The target is the mRNA interferase RelE/StbE from Pseudomonadota: MKTYELKFRKNALKEWNRLDATVRRQLSRKLMERLVEPRVESARLSDMPGCYKIKLVASGYRLIYQVIDGELVVLVIAIGKREADAAYRKAHIRLK

The starting binder is a nanobody, numbered sequentially along its chain: QVKLEESGGGLVQAGGSLRLSCAASERLLSSILIAWFRQAPGAEREFVAVIKWSDGSTYYADSVKGRFTISRDNAKVTVYLQMNNLKREDTAVYFCAVLLIGSSPYRPEEVIYWGQGTQVTVSS

Predicted starting complex, target first:
């Protein structure tokens, strides 16, 4: 069973480090699942190929990652609150 | 879901040594950290040592630095805590823990999965 390595873009790592510890723990649990099976169809972002989202319903945080199969990497692109699609907008800009 | 099983605890005289083991139920991801925490009666869980699974880099609490060594065996999917020159204040339940990404200070609320714990008792 292949597993993926987790990496962060520089600005996504800054966002990660500013999160409350509870939010980081919740995102970590979901990321561990995604490192085993990263391509979750229901989480796919249609206008950003190879990208997927993780949502924390209670806190309103979203994390966007890109799957790079050739390197077996899950790359965290952006983290932000649901409001104004902050994580989505950040990821879109950063992937240009 | 990772399940952790600690072993190696027991009763030991002050100045003695013990080696704790933490076996994982399945292959560990390269990006995770495996840590040891401990809890004395009436106290909060406190950080002891951590190892990054991918490259084996380590970090220790000041209270155990120089006396404890954390290490790993990739083939057995096991992390060890070699505890030397044990003191009465090292008496605690020792817990193996999984974290994904973190830095000092390592706090219990960052832990994703806990083991069941193994008792270490240091007698004078």
């Amino acid at each position: 069973m292949k597993t993926y390595e987790l990496k962060f873009r520089k600005n996504a790592l800054k966002e990660w480090n500013r999160l409350d510890a509870t939010v980081r723990r919740q995102l970590s649990r979901k990321l561990m699942e995604r490192l085993v099976e990263p391509r979750v169809e229901s989480a796919r972002l249609s206008d950003m190929p190879g990208c997927y989202k993780i949502k924390l319903v209670a806190s309103g945080y979203r994390l966007i990652y890109q799957v790079i199969d050739g390197e077996l990497v899950v790359l965290v692109i952006a983290i932000g609150k649901r409001e104004a699609d902050a994580a989505y907008r950040k990821a879109h800009i950063r992937l240009k | 879901q990772v399940k952790l099983e600690e072993s190696g605890g027991g009763l030991v005289q002050a100045g003695g040594s013990l080696r704790l083991s933490c076996a994982a139920s399945e292959r560990l991801l390269s990006s995770i950290l495996i840590a040891w925490f401990r809890q004395a009666p009436g106290a909060e869980r406190e950080f002891v040592a951590v190892i990054k699974w991918s490259d084996g880099s380590t970090y220790y609490a000041d209270s155990v630095k120089g006396r404890f060594t954390i290490s790993r065996d990739n083939a057995k999917v096991t992390v060890y805590l070699q505890m030397n020159n044990l003191k009465r204040e090292d008496t605690a339940v020792y817990f193996c823990a999984v974290l994904l990404i973190g830095s000092s200070p390592y706090r219990p609320e960052e832990v994703i999965y806990w083991g069941q714990g193994t008792q270490v008792t240091v007698s004078s």

The site spans the target's N-terminal loop, a strand from Glu5 to Phe8, and helices carrying greasy residues (Trp16, Leu31, Met32, Leu35) and basic ones (Arg24, Arg25, Arg29). All structures and binding outcomes here are model predictions, with no assay behind them. Each trial makes swaps in the binder and is compared with the parent sequence, the best design so far.

What do R27K, S31G and I32L do in CDR1? The binder's Ser31 packs against the target's Leu6 and hydrogen-bonds to its backbone, while Arg27 and Ile32 graze the target's Met1 and Met32. Predicted affinity decreases, and the parent sequence stays. No reliable pose emerges; glycine may give up a useful hold on the strand.

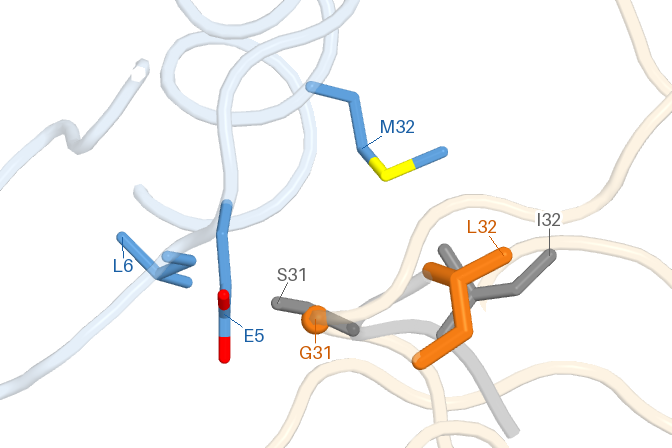
S31G and I32L near the target's Glu5, Leu6 and Met32, with old side chains gray, new ones orange and target residues blue. Each close-up shows one of several predicted models, with close polar atoms joined by dashes; the description keeps to bonds found in a majority of the models.

How do S31N and I101L fare? Ser31 holds the target's Leu6, and Ile101 in CDR3 rests on its Trp16. The variant ranks far worse and is dropped. Its placement is uncertain, but both swaps look chemically mild, which suggests that shape matters here.

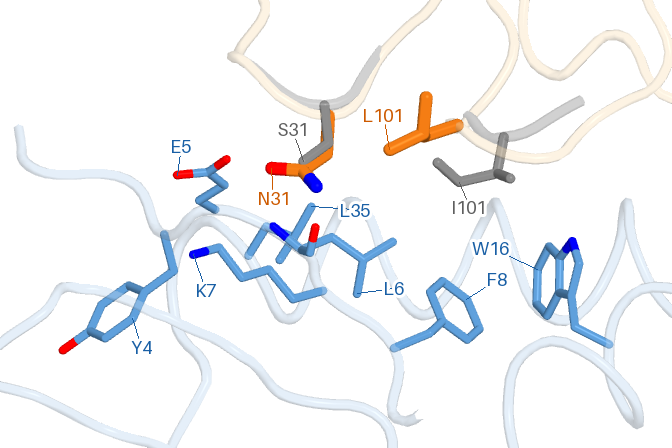
S31N and I101L laid onto the earlier pose, near the target's Leu6, Phe8 and Trp16.

What follows from L29W, S30Y and I112V? The binder's Leu29 packs on the target's Thr3, Met32 and Leu35, Ser30 skims its Glu5, and Ile112 lies against its Ser28, Arg29 and Met32. Predicted binding is sharply reduced, so the swaps are discarded. No dependable pose remains. The rings may crowd CDR1, or valine may be too short.

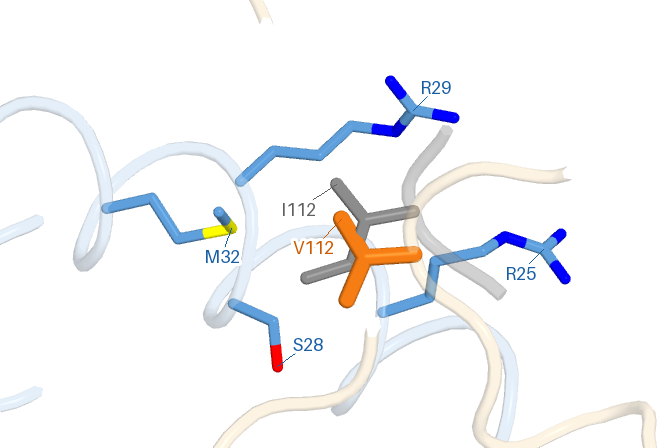
I112V beside the target's Arg25, Ser28, Arg29 and Met32.

What about R27N, L100Q and Y113S? Arg27 brushes the target's Met1, Leu100 nestles among its Leu6, Ser28, Leu31 and Met32, and Tyr113 leans on Met32. This is a much poorer predicted binder and is set aside. The model cannot place it firmly; burying a polar amide among greasy residues is a plausible cost.

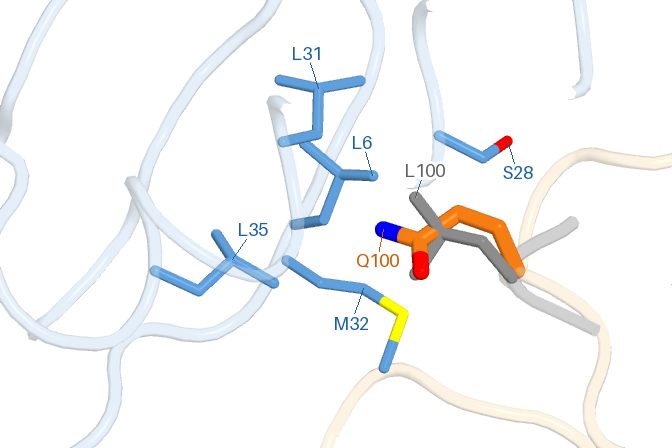
L100Q among the target's Leu6, Ser28, Leu31 and Met32.

How does the binder respond to E109Y and I112L? Glu109 packs on the target's Ala21 and makes a backbone hydrogen bond to its Arg25, while Ile112 covers Ser28, Arg29 and Met32. Predicted binding is essentially unchanged, and the parent sequence stays. Tyr109 keeps the same contacts, and Leu112 trades Arg29 for Arg25. Apparently position 109 needs no acid, and leucine can stand in at 112.

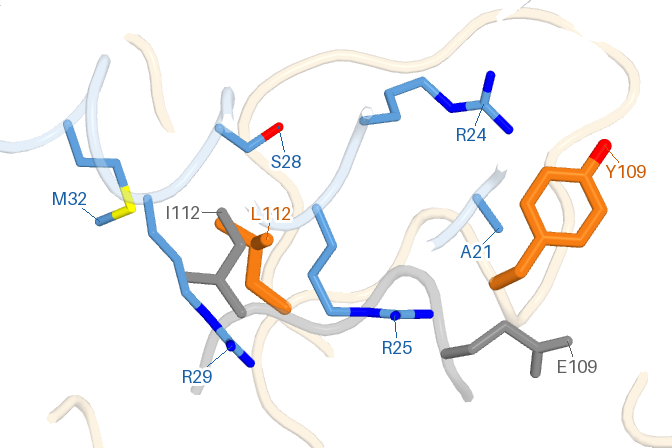
E109Y and I112L along the target's Ala21, Arg25, Ser28 and Met32.

What happens with Y106T and Y113D? Tyr106 has no steady partner, and Tyr113 packs on the target's Met32. Predicted affinity increases, making this the parent sequence. Asp113 forms a salt bridge with the target's Arg29, while Thr106 stays clear. Ile101 also gains the target's Leu6, and Gly102 a backbone hydrogen bond to its Trp16. Charge pairing may help, though the swaps are not tested separately.

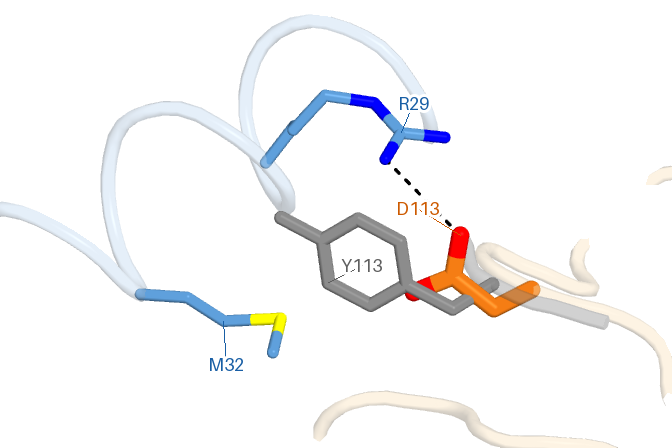
Y113D near the target's Arg29 and Met32.

Where do G102F and D113Y lead? Gly102 has that backbone bond to the target's Trp16, and Asp113 pairs with its Arg29. The variant is inferior by the score and is not kept. Tyr113 returns to Met32, and Phe102 finds no steady contact. Ile101 shifts from the target's Leu6 to Phe8 and Trp16, Leu29 gains Val36, and Glu110 stops packing on Arg24. The lost polar bonds may outweigh the new packing.

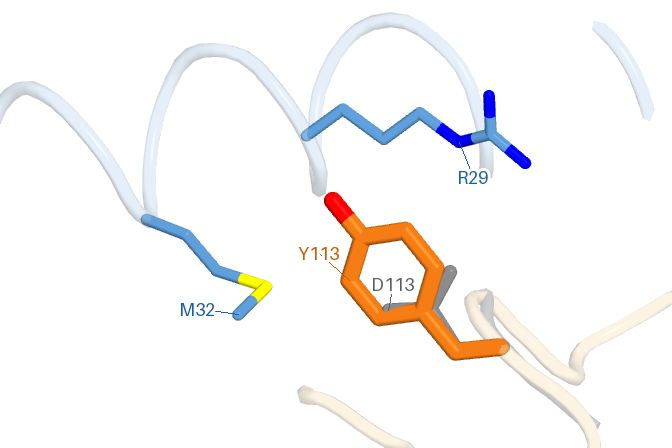
D113Y near the target's Arg29 and Met32.

What do S54G, G102F and E109A bring? Ser54 in CDR2 has no lasting contact, Gly102 bonds to the target's Trp16, and Glu109 packs on its Ala21. This is a better predicted binder and becomes the parent sequence. Phe102 keeps the backbone bond and settles against the target's Leu6, Lys7, Phe8, Leu13 and Trp16. Gly54 stays clear, and Ala109 only grazes Ala21 and Arg25. Filling this largely hydrophobic patch probably helps, but the previous trial shows that the ring's fit depends on the surrounding sequence.

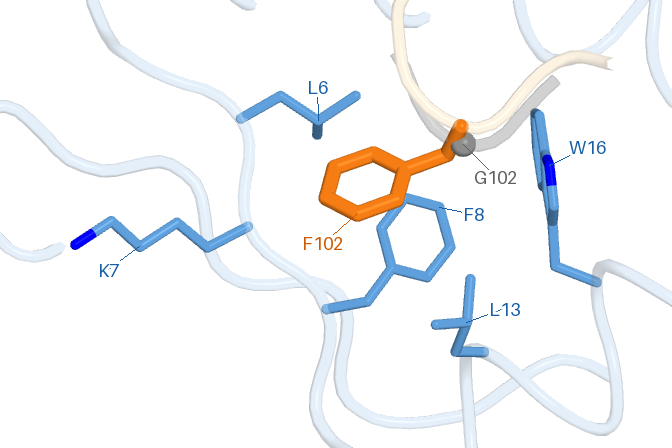
G102F beside the target's Leu6, Lys7, Phe8, Leu13 and Trp16.

What is the effect of I32V, E110P and D113N? The binder's Ile32 packs on the target's Met32, Glu110 lies on its Ala21 and forms a salt bridge with Arg24, and Asp113 pairs with Arg29. Predicted affinity decreases steeply, and the parent sequence stands. No trustworthy pose results. Removing both acids opposite arginines is a likely cause, and proline may also distort CDR3.

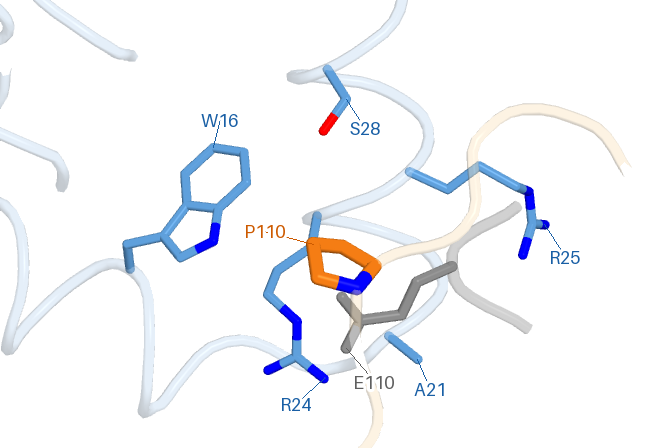
E110P near the target's Ala21, Arg24 and Arg25.

How do S30N and L100P play out? Ser30 hardly reaches the target's Glu5, whereas Leu100 packs on its Leu6, Ser28 and Leu31. The design ranks far worse and is left behind. Its pose is unresolved. Like glutamine earlier, proline probably cannot replace leucine's hydrophobic packing, and it restricts the backbone too.

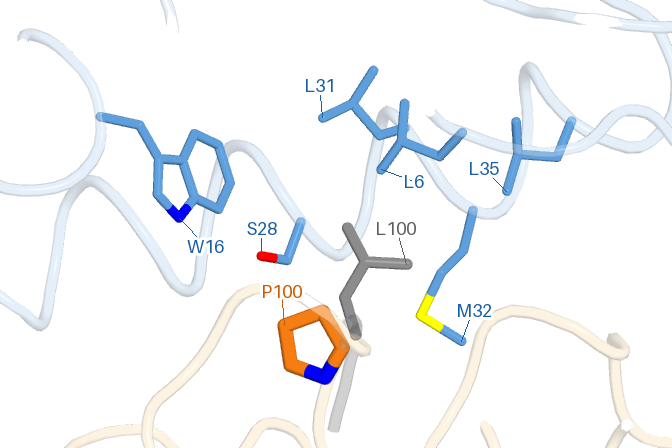
L100P among the target's Leu6, Ser28, Leu31 and Met32.

What comes of S31R and D113L? Ser31 hydrogen-bonds to the backbone of the target's Leu6, and Asp113 bridges to its Arg29. Predicted binding is greatly reduced, and neither swap is kept. The model finds no convincing pose. Leucine cannot form the salt bridge, and the results with glycine, asparagine and now arginine suggest that position 31 suits a small hydroxyl.

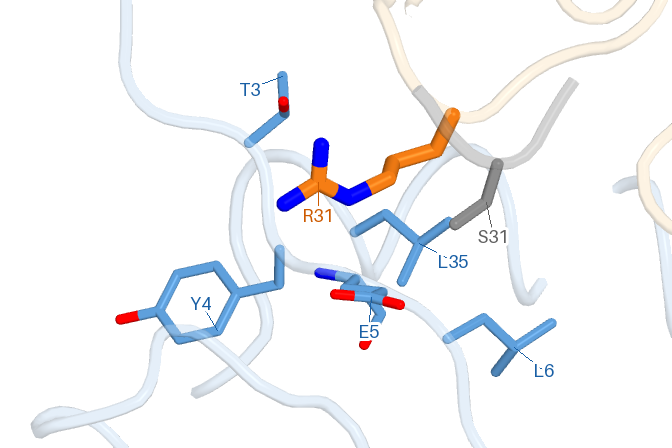
S31R beside the target's Tyr4, Glu5 and Leu6.

What do F102W and I112E do? Phe102 fills the patch around the target's Phe8 and Trp16, while Ile112 packs on its Ser28, Arg29 and Met32, with a backbone bond to Arg29. The variant is far inferior by the score and is dropped. With no firm pose, the reason is a guess: tryptophan may be too large, and glutamate may suit Met32 poorly despite the arginines nearby.

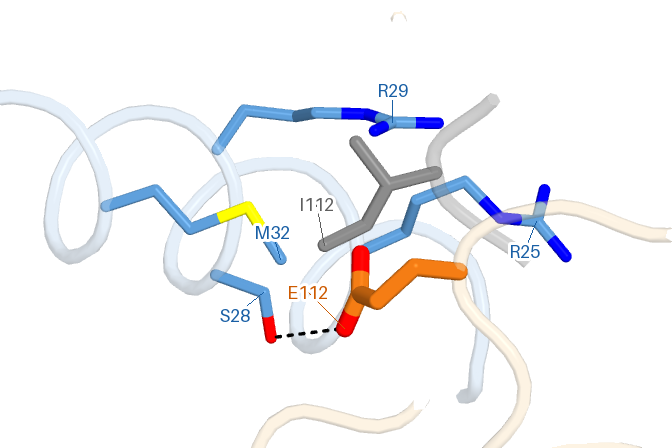
I112E beside the target's Arg25, Ser28, Arg29 and Met32.

How do F102G and D113Y compare? Phe102 packs between the target's strand and Trp16, and Asp113 pairs with its Arg29. The design ranks about the same, so the parent sequence stays. Gly102 keeps only the backbone bond, while Tyr113 and Leu100 both pack on the target's Met32. These contacts do not readily explain the tie, which shows that neither the ring nor this salt bridge is indispensable.

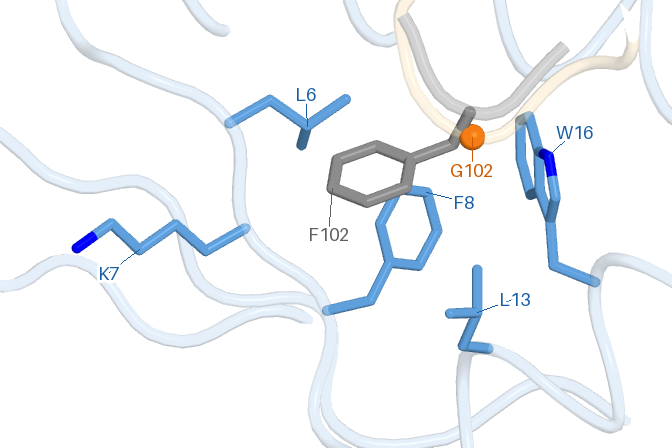
F102G near the target's Leu6, Phe8, Leu13 and Trp16.

What happens with S104D and R107N? Ser104 makes no steady contact, and the binder's Arg107 sits close to the target's like-charged Arg24. Predicted binding is improved, and this becomes the parent sequence. Asn107 lightly touches the target's Ala21, while Asp104 has no steady partner. Relief of repulsion is the likely reason, though either swap could contribute by making CDR3 more negative.

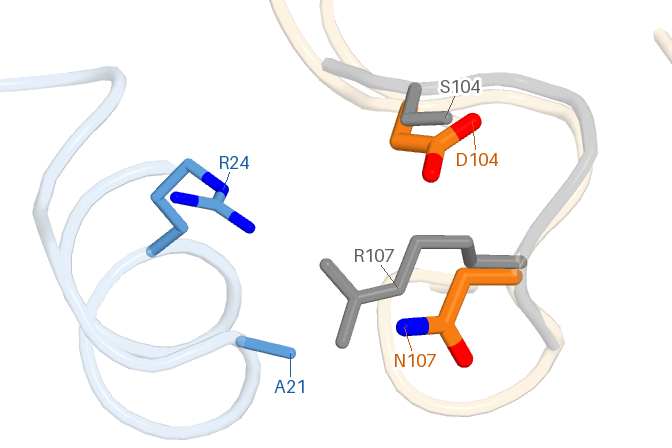
S104D and R107N, with the target's Ala21 and Arg24.

What follows from K52R and V111A? Lys52 in CDR2 has no regular partner, and Val111 just brushes the target's Arg25. Predicted binding is about unchanged, and the swaps are not adopted. Arg52 and Ala111 stay just as peripheral, which probably explains the tie, although the binder's Ile32 gains packing on the target's Met32.

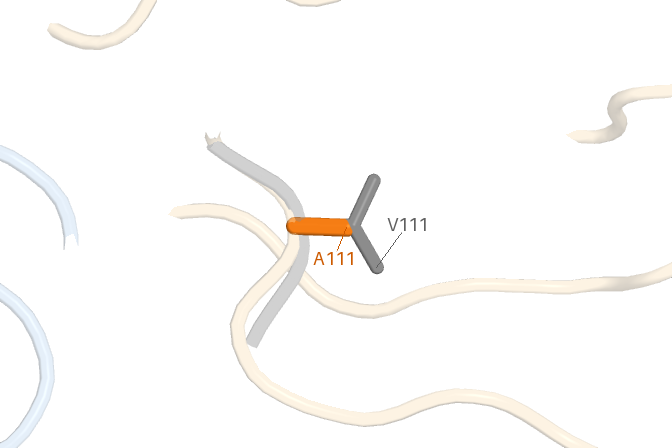
V111A, with no target residue close enough to draw.

How do F102W and V111Y fare? Phe102 packs on the target's Leu6, Phe8, Leu13 and Trp16, and Val111 grazes its Arg25. This is a much poorer predicted binder, so the parent sequence holds. Trp102 keeps the backbone bond to Trp16 and adds a hydrogen bond to Leu6's backbone, but stops packing on Trp16. Leu100 loses Leu6, and it and Ile32 gain the target's Met32. Tyr111 stays marginal. The larger ring may disturb the core packing despite its extra bond.

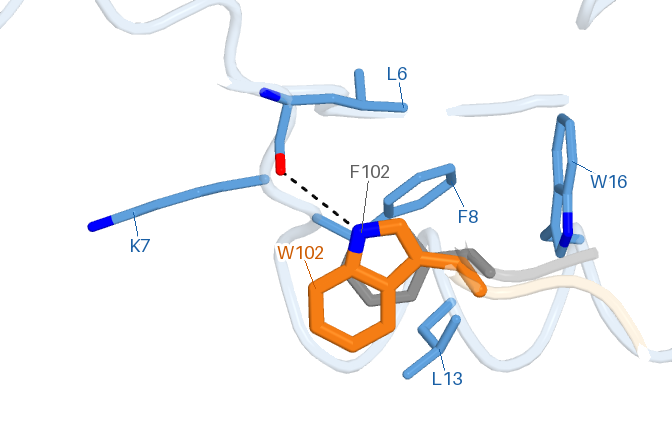
F102W beside the target's Leu6, Phe8, Leu13 and Trp16.

The best design carries S54G, G102F, S104D, Y106T, R107N, E109A and Y113D, and ranks far better than the start, with a confidently predicted interface: QVKLEESGGGLVQAGGSLRLSCAASERLLSSILIAWFRQAPGAEREFVAVIKWGDGSTYYADSVKGRFTISRDNAKVTVYLQMNNLKREDTAVYFCAVLLIFSDPTNPAEVIDWGQGTQVTVSS

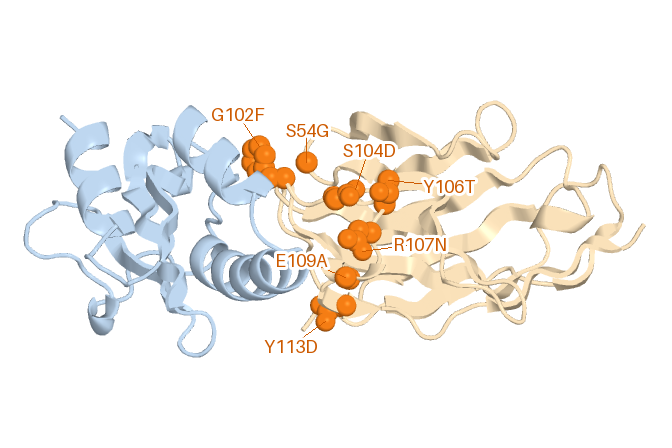
The whole final complex, with the target pale blue, the binder pale orange and side chains that differ from the start as orange spheres.

For this target, the predictions favor a hydrophobic core with acidic edges, though the swaps came in groups and single roles are inferred. The binder's Leu29, Leu100 and Ile112 cover the target's Leu6, Leu31, Met32 and Leu35, with leucine also tolerated at 112. A small Ser31 bonds to the target's strand. Phenylalanine at 102 can fill the patch by Phe8, Leu13 and Trp16, although glycine is workable. Glu110 and Asp113 pair with the target's Arg24 and Arg29, with tyrosine sometimes serving at 113, and position 109 accepts varied side chains. The predictions argue against replacing Ser31 or Leu100, tryptophan at 29 or 102, charge at 112, proline at 110, and a positive side chain near the target's Arg24.